Designing an antibody Fv against a Synechococcus DUF3764 protein

The target is a DUF3764 domain-containing protein from an unclassified Synechococcus. The site is mostly helical, with neighboring loop and strand residues.

Target sequence: MSVLVMTVTTVITLKINVPFSEWVKSFDSDLGAQRHAEFGIKPLYRGVSKADRSKIVVIHQAPEGAADAFIQKYGEWISSHGVDLSTAEVGEWLEE

Starting antibody Fv: VH: QVQLVQSGAEVKKPGSSVKVSCKTSGGPLRYLAVNWVRQAPGQGPEWMGRVLLNLGITNYAQKFQGRITITADKSTSTAYMELSSLTSEDTAIYYCARHPAGQYFWELHYWGQGTLVTVSS VL: QSVLTQPPSASGTPGQRVTISCSGSSSNIGRNRVNWYQHLPGTAPKLLMSSNNKRPSGVPARFSGSKSGTSASLAISGLRSEDEADYYCASWDDSLDAAVFGGGTKLTVL

In silico complex, binder last:
Amino acid sequence: MSVLVMTVTTVITLKINVPFSEWVKSFDSDLGAQRHAEFGIKPLYRGVSKADRSKIVVIHQAPEGAADAFIQKYGEWISSHGVDLSTAEVGEWLEE
Amino acid sequence: QVQLVQSGAEVKKPGSSVKVSCKTSGGPLRYLAVNWVRQAPGQGPEWMGRVLLNLGITNYAQKFQGRITITADKSTSTAYMELSSLTSEDTAIYYCARHPAGQYFWELHYWGQGTLVTVSS
Amino acid sequence: QSVLTQPPSASGTPGQRVTISCSGSSSNIGRNRVNWYQHLPGTAPKLLMSSNNKRPSGVPARFSGSKSGTSASLAISGLRSEDEADYYCASWDDSLDAAVFGGGTKLTVL
């Protein structure tokens, strides 16, 4: 059986230490789009918790493992825009 | 509190390989990066690469690509750095180093004691 | 050959203010935060300054950092003999996908 790279829905929650509107500028930027595309990541959703304005959620359609690889490569850039990566919770979901 | 304990000094011949270990505290943090930095006599530090201890995902500096292999054993909270095709220019002190929670992966607050690798002909 | 450029040495007398420069490029200091490390022979490097100008716990207030454009600076006011050490700047480099260091500045306290 050859190794298959499955497409998954990835749900990531994180804390930020800047306003959501400031973080969104980086997430929506051309550079952000280029870096997501490098890993085959298609952003589906970005939002902020109603109960806690410092908590965000990002939902991707991406190859299995791509979110972790992206964070490994671009963790410094992600952190520079207010993300606390120690708060990251990552789940991969299958559409069946 | 956080400690990084490295394997002992090594004397190697040109053309051989060296593998240095670095034991540290692990824990539930998904993204815990262990970085490898060396410093040769009379030179500044040189970042070699890193591994996410609990995921095994690596990032290597271009200079070492093809000669370096960094691995992790999360069950023992140990990272390993192996450098092959050694020359006398690889004589250096090799450090592992890591960040605290909530900081950049390469914001190196915690350092191992260093491992002297001497490559002599 | 270090990616970041520092003067190889600096000196001052006790009580003086000294600065150590660090010159980089748009791919490193221009886009990324700068760290400074203090290195005493026989020990591991110590993180002295993070995120351009933030002092880790235990670092005296007389140490300060700044960044402008593609350059950074470490300043030490009220110079003391125990400040005699090697100092290295460091930054992430987006083109190399790597951390890069300066060649170091040996600070002598006269």

On the target, the site runs from Asp68 through Gln72 and Glu76 to Ser80, continues past Ser86 to Val90, and includes Arg35. Binder residues are marked VH or VL, and unmarked residues belong to the target. Numbering is sequential along each chain and follows no antibody scheme. Every structure and every gain, loss or lack of change described here is computed, not measured. Each round mutates the template, meaning the best design so far.

1. What does VL D97K do, given that VL Asp97 in CDR-L3 forms a salt bridge with Lys73? It is predicted to be severely damaging, and the template stays. No reliable binding pose emerges. A likely reason is that the mutation replaces an attraction with repulsion between lysines.

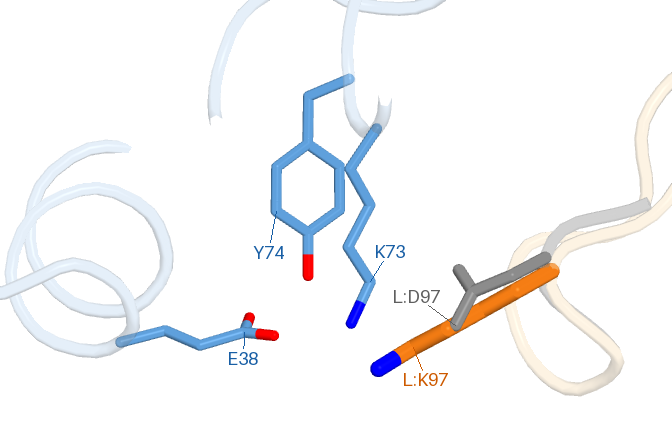
VL D97K is laid onto the template's pose, with the old side chain gray, the new one orange, and target Glu38, Lys73 and Tyr74 blue. Dashes in these pictures mark polar contacts in a single prediction; only those that persist from model to model count as bonds in the text.

2. VH Arg50 in CDR-H2 hydrogen-bonds to the backbone and side chain of Gln72 and forms a salt bridge with Glu76. How does VH R50H fare? The mutation is predicted to be tolerated, but brings no gain and is not kept. Histidine retains only the bond to the Gln72 side chain, and contacts such as VH Asn59 with Gln72 and VH Gly102 with Ser86 disappear. VL Arg31 also nears the like-charged Arg35. New contacts from VL Asn32 and the VL Arg33 backbone to Glu76 may offset these costs.

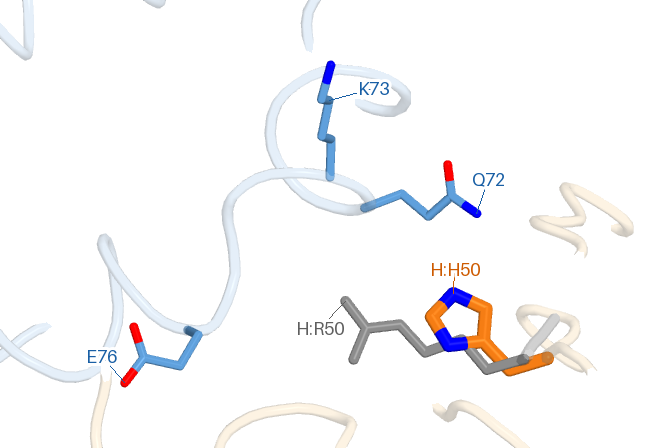
VH R50H is shown with target Gln72, Lys73 and Glu76.

3. What follows from VH V51S/G102L, where VH Val51 only grazes Gln72 and the backbone of VH Gly102 in CDR-H3 hydrogen-bonds to Ser86? The pair is predicted to be highly damaging and is dropped. The complex cannot be modelled with confidence. Leucine may disturb a loop shape that glycine allows, or serine may weaken packing beneath CDR-H2.

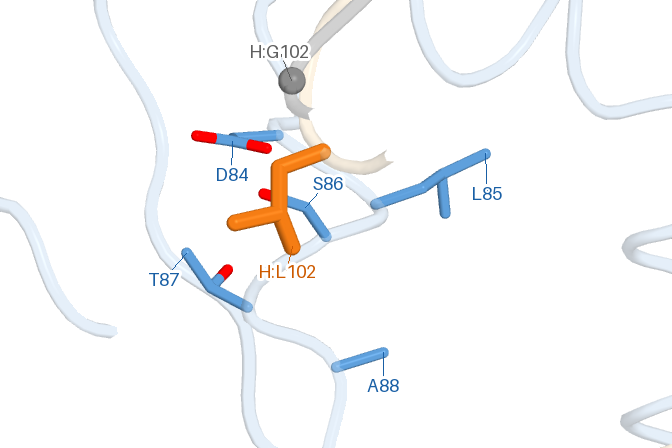
VH G102L is overlaid on the template's pose beside target residues Asp84 to Ala88.

4. VH Arg30 in CDR-H1 forms a salt bridge with Asp68 and rests against Val90, while VH Leu52 in CDR-H2 touches Gln72. What is the effect of VH R30W/L52F? These mutations are predicted to be very damaging, so the template is unchanged. There is no dependable pose to inspect, but the missing positive charge and crowding by either aromatic ring are plausible causes.

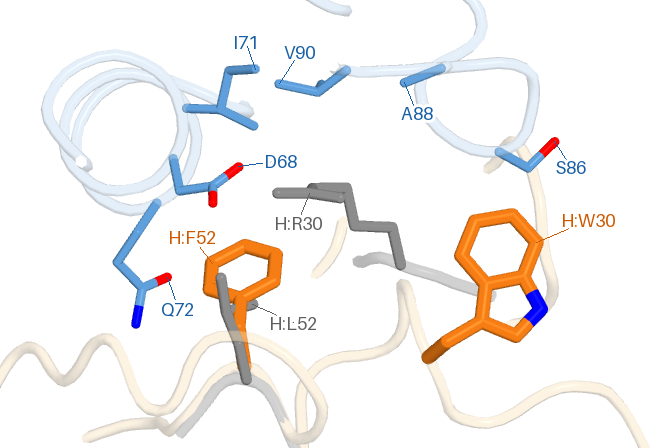
VH R30W/L52F is placed on the template's pose near target Asp68, Gln72 and Val90.

5. How does the design respond to VH L52S/Y104E, which replaces the leucine against Gln72 and the CDR-H3 tyrosine lying on Ser79 and Ser80? The combination is predicted to be strongly damaging and is discarded. Its placement on the target is uncertain. Both mutations remove packing surface, and the glutamate may also be repelled by nearby Glu76.

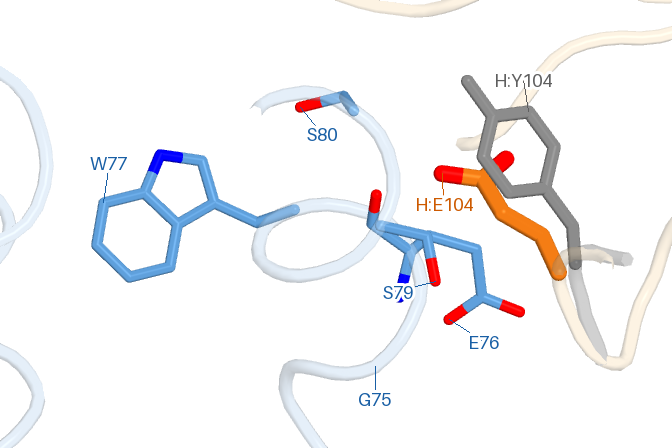
VH Y104E is laid onto the template's pose near target Glu76, Ser79 and Ser80.

6. What happens when VH R30M alone replaces the arginine that meets Asp68 and Val90? This is predicted to be severely damaging, and the arginine stays. No trustworthy pose is found. Methionine is long and flexible and could in principle cover Val90, but it cannot form a salt bridge, which suggests that the pairing with Asp68 matters.

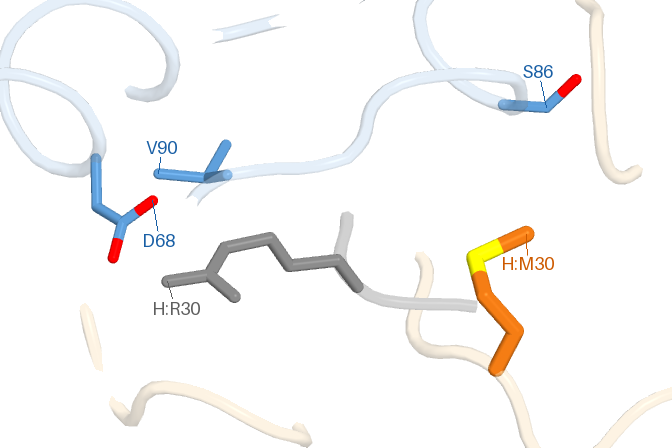
VH R30M is overlaid on the template's pose with target Asp68, Ser86 and Val90.

7. In CDR-H1, VH Leu29 touches Ser86, while VH Tyr31 hydrogen-bonds to Asp68 and nestles against it, Ile71 and Ala88. Where does VH L29F/Y31F lead? Predicted to be highly damaging, the pair is set aside. The new contacts cannot be assigned reliably. Losing the tyrosine hydroxyl probably costs the bond to Asp68, although the added ring at VH position 29 could also contribute.

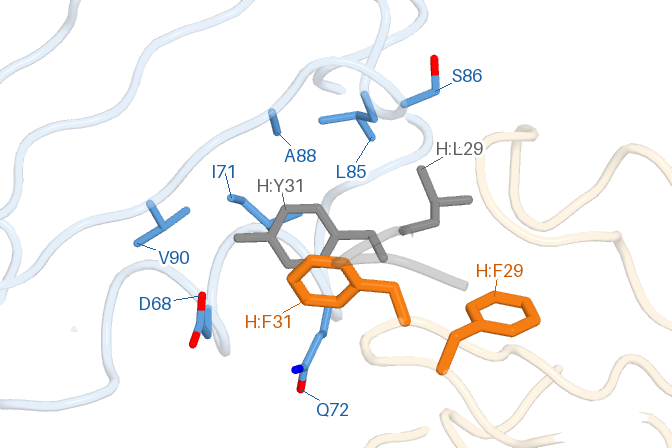
VH L29F/Y31F is shown with target Asp68, Ile71, Ser86 and Ala88.

8. What does VH Y104W do in place of the tyrosine on Ser79 and Ser80? The larger ring is predicted to be damaging, though less so than the earlier losses, and is not adopted. Tryptophan lies against Glu76 instead. VL Arg33 gains a hydrogen bond to Ser79, but VH Arg50 loses its bond to the Gln72 side chain, VH Asn59 leaves Gln72, and VH Phe105 leaves Gly75. The extra bulk seems to shift the fit along the helix.

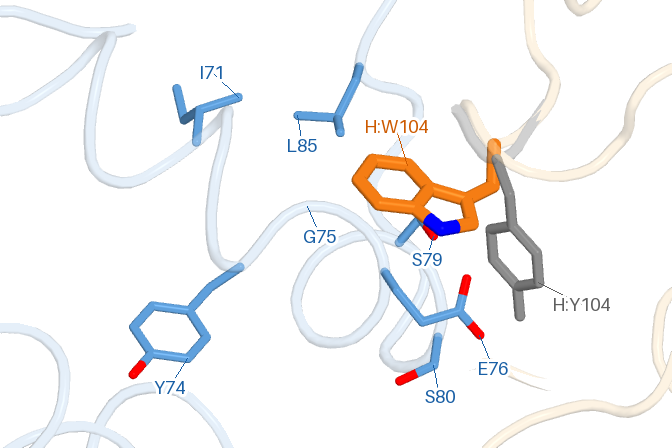
VH Y104W appears with target Gly75, Glu76, Ser79 and Ser80.

9. VH Asn59 in CDR-H2 sits against Gln72, and VH Gly102 bonds to Ser86 through its backbone. How does VH N59I/G102Y compare with the template? It is predicted to be very damaging and goes no further. The binding geometry is unresolved. As in round 3, a large side chain may not fit where glycine was, but neither round isolates that mutation, and branched isoleucine could also sit poorly beside Gln72.

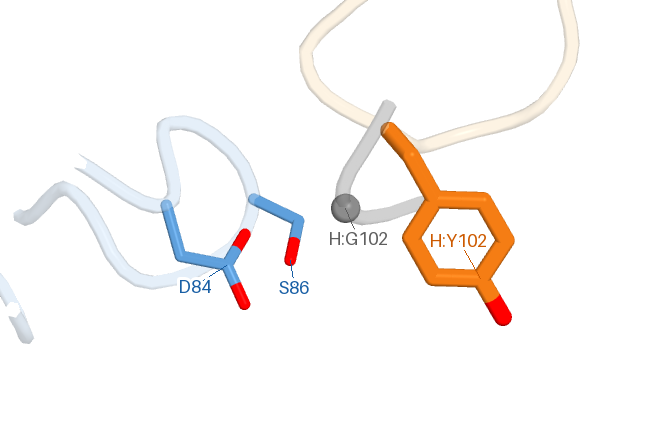
VH G102Y is shown beside target Asp84 and Ser86.

10. What comes of VH R30K/Y31S, which changes the arginine and tyrosine that bond to Asp68 and together cover Ile71, Ala88 and Val90? The result is predicted to be strongly damaging, leaving the template in place. No convincing complex is obtained. Lysine keeps the charge but lacks arginine's flat hydrogen-bonding group, and serine is probably too short to stand in for tyrosine. Either could account for the loss.

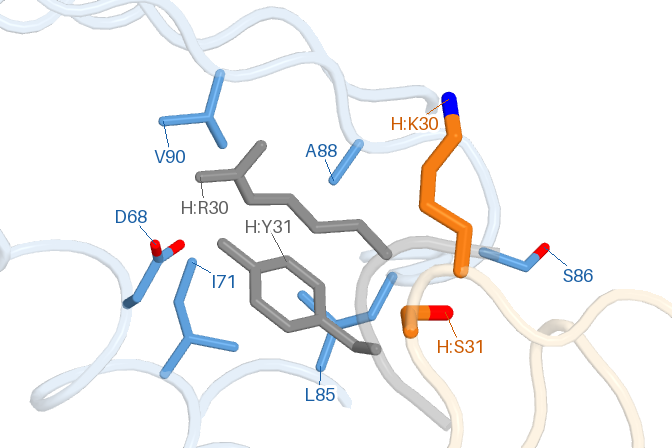
VH R30K/Y31S is placed on the template's pose near target Asp68, Ile71, Ala88 and Val90.

11. VH Ala101 in CDR-H3 has only a glancing contact with Ser86, whereas VL Asp94 in CDR-L3 forms a salt bridge with Arg35. What is the effect of VH A101G/VL D94V? Together they are predicted to be severely damaging, and neither is kept. The modelled pose is too uncertain to interpret. Valine cannot pair with Arg35, and another glycine may make CDR-H3 too flexible.

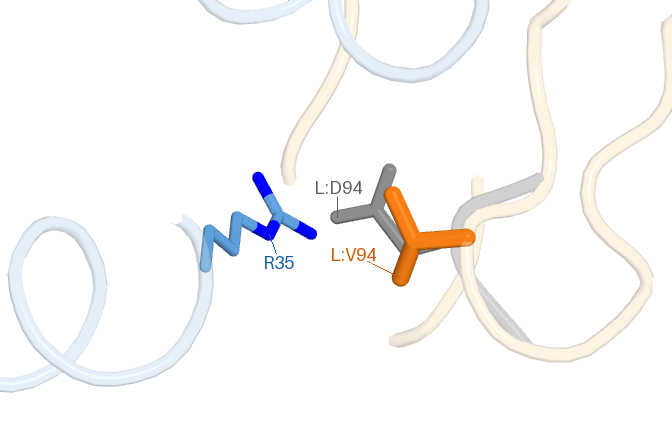
VL D94V is laid onto the template's pose next to target Arg35.

12. How does VH Y31K fare, putting a positive charge where tyrosine bonds to Asp68 and contacts Ile71 and Ala88? Lysine is predicted to be highly damaging and is rejected. The antibody has no well-defined placement. An opposite charge near Asp68 appears insufficient, probably because the ring also covers the nonpolar surface beside it.

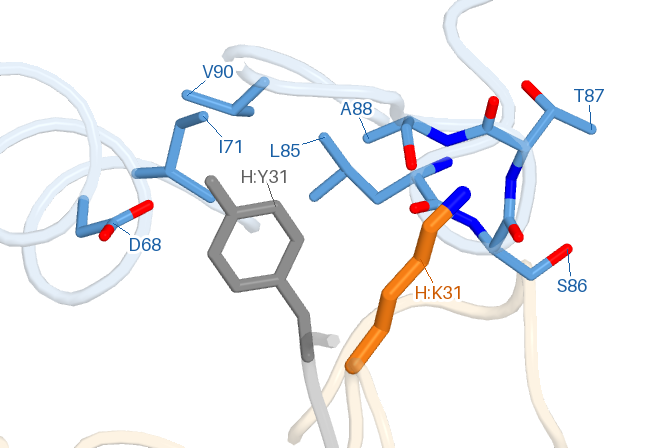
VH Y31K is overlaid on the template's pose with target Asp68, Ile71 and Ala88.

13. What follows from VH L29S/VL D97N, which replaces the leucine touching Ser86 and the aspartate paired with Lys73? The pair is predicted to be advantageous and enters the template. VH Ser29 still touches Ser86, VL Asn97 rests against Lys73 without a salt bridge, and VL Arg33 gains a hydrogen bond to Ser79. Small, neutral polar side chains may suit these polar neighbors, though neither mutation can be credited alone. The Lys73 salt bridge looks dispensable here, so round 1 more likely reflects the added lysine than the missing aspartate.

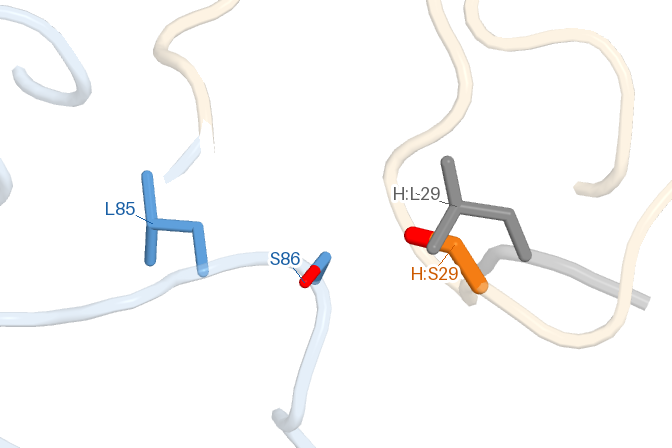
VH L29S is shown with target Leu85 and Ser86.

14. VL Asn32 in CDR-L1 scarcely reaches Glu76. What does VL N32Y do? This mutation is predicted to be advantageous and is carried forward. The tyrosine lies against Glu76, Trp77 and Ser80. Nearby, VH Tyr104 gains contact with Ser80 and VL Arg31 hydrogen-bonds to His81, while VL Arg33 gives up its bond to Ser79 and its contact with Ser80. The ring probably helps by covering helix surface that asparagine leaves open.

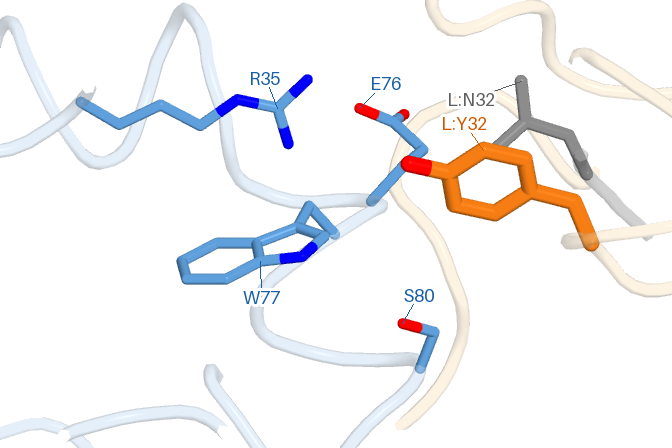
VL N32Y appears with target Arg35, Glu76, Trp77 and Ser80.

15. What happens when VH R50Y replaces the arginine linking Gln72 and Glu76? Tyrosine here is predicted to be very damaging, so the template keeps arginine. Only the bond to the Gln72 backbone survives at this position. VH Ile57 also loses its backbone hydrogen bond to Gln72, VH Asn59 its contact with Gln72, and VH Tyr31 its packing against Asp68. Since histidine is tolerated without the Glu76 salt bridge, albeit in an earlier template, the likelier problem is a larger rigid ring displacing its neighbors.

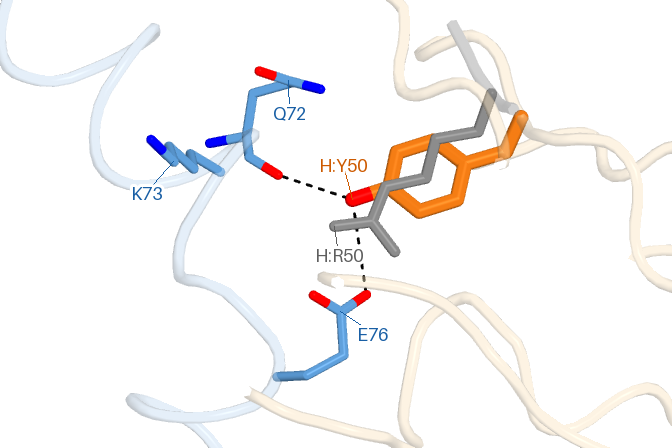
VH R50Y is shown beside target Gln72, Lys73 and Glu76.

16. VH Pro28 in CDR-H1 makes no lasting contact with the target, and VH Trp106 in CDR-H3 leans on Glu76. How does VH P28S/W106T fare? The combination is predicted to be advantageous and becomes the template. VH Thr106 hydrogen-bonds to Glu76 through backbone and side chain, VH Arg50 adds packing against Gln72, and VH Ser28 likewise has no consistent target contact. A small hydrogen-bond donor may suit the carboxylate better than a bulky ring, but removing proline could also help through loop shape.

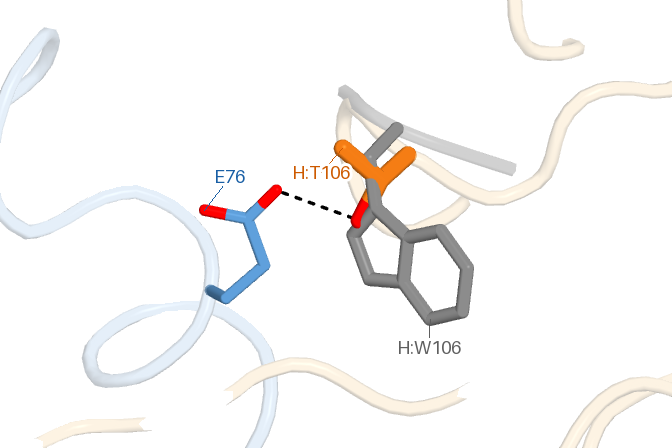
VH W106T is shown with target Glu76.

The best design overall is the template from round 16, carrying VH P28S/L29S/W106T and VL N32Y/D97N. Together these mutations are predicted to be strongly advantageous over the start, and the interface is modelled with confidence.

Final sequence: VH: QVQLVQSGAEVKKPGSSVKVSCKTSGGSSRYLAVNWVRQAPGQGPEWMGRVLLNLGITNYAQKFQGRITITADKSTSTAYMELSSLTSEDTAIYYCARHPAGQYFTELHYWGQGTLVTVSS VL: QSVLTQPPSASGTPGQRVTISCSGSSSNIGRYRVNWYQHLPGTAPKLLMSSNNKRPSGVPARFSGSKSGTSASLAISGLRSEDEADYYCASWDDSLNAAVFGGGTKLTVL

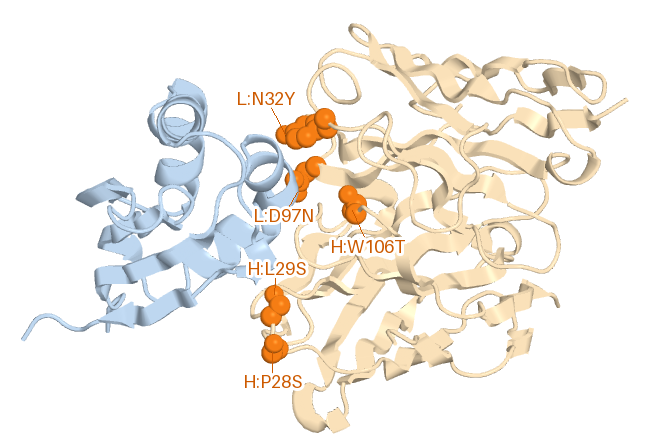
The whole final complex is shown with the target pale blue, the binder pale orange, and the side chains that differ from the start as orange spheres.

Around Asp68, the predictions favor arginine at VH 30 and tyrosine at VH 31, which combine polar bonds with coverage of Ile71, Ala88 and Val90. At Gln72 and Glu76 they favor VH Arg50, with histidine tolerated. VH Leu52, Leu55, Ile57 and Asn59 supply the surrounding contacts with Asp68 and Gln72.

Farther along the site, the favored arrangement has tyrosines at VL 32 and VH 104 against Glu76 and Ser80, a small hydrogen-bonding threonine at VH 106, and glycine at VH 102 beside Ser86. It keeps acidic VL Asp94 opposite Arg35 and accepts neutral polar residues at VH 28, VH 29 and VL 97. Of the adopted mutations, only VL N32Y is tested alone. VH Phe105, against Ile71, Gly75 and Leu85, and VL Trp92, against Glu76, also line the interface but are never varied.

The predictions disfavor lysine facing Lys73, loss of the arginine or tyrosine at Asp68, tyrosine at VH 50 and tryptophan at VH 104. Paired mutations also caution against bulk at VH 102 and against removing the acid at VL 94. Added size appears most useful where the old side chain falls short of the target, and risky where it already fits.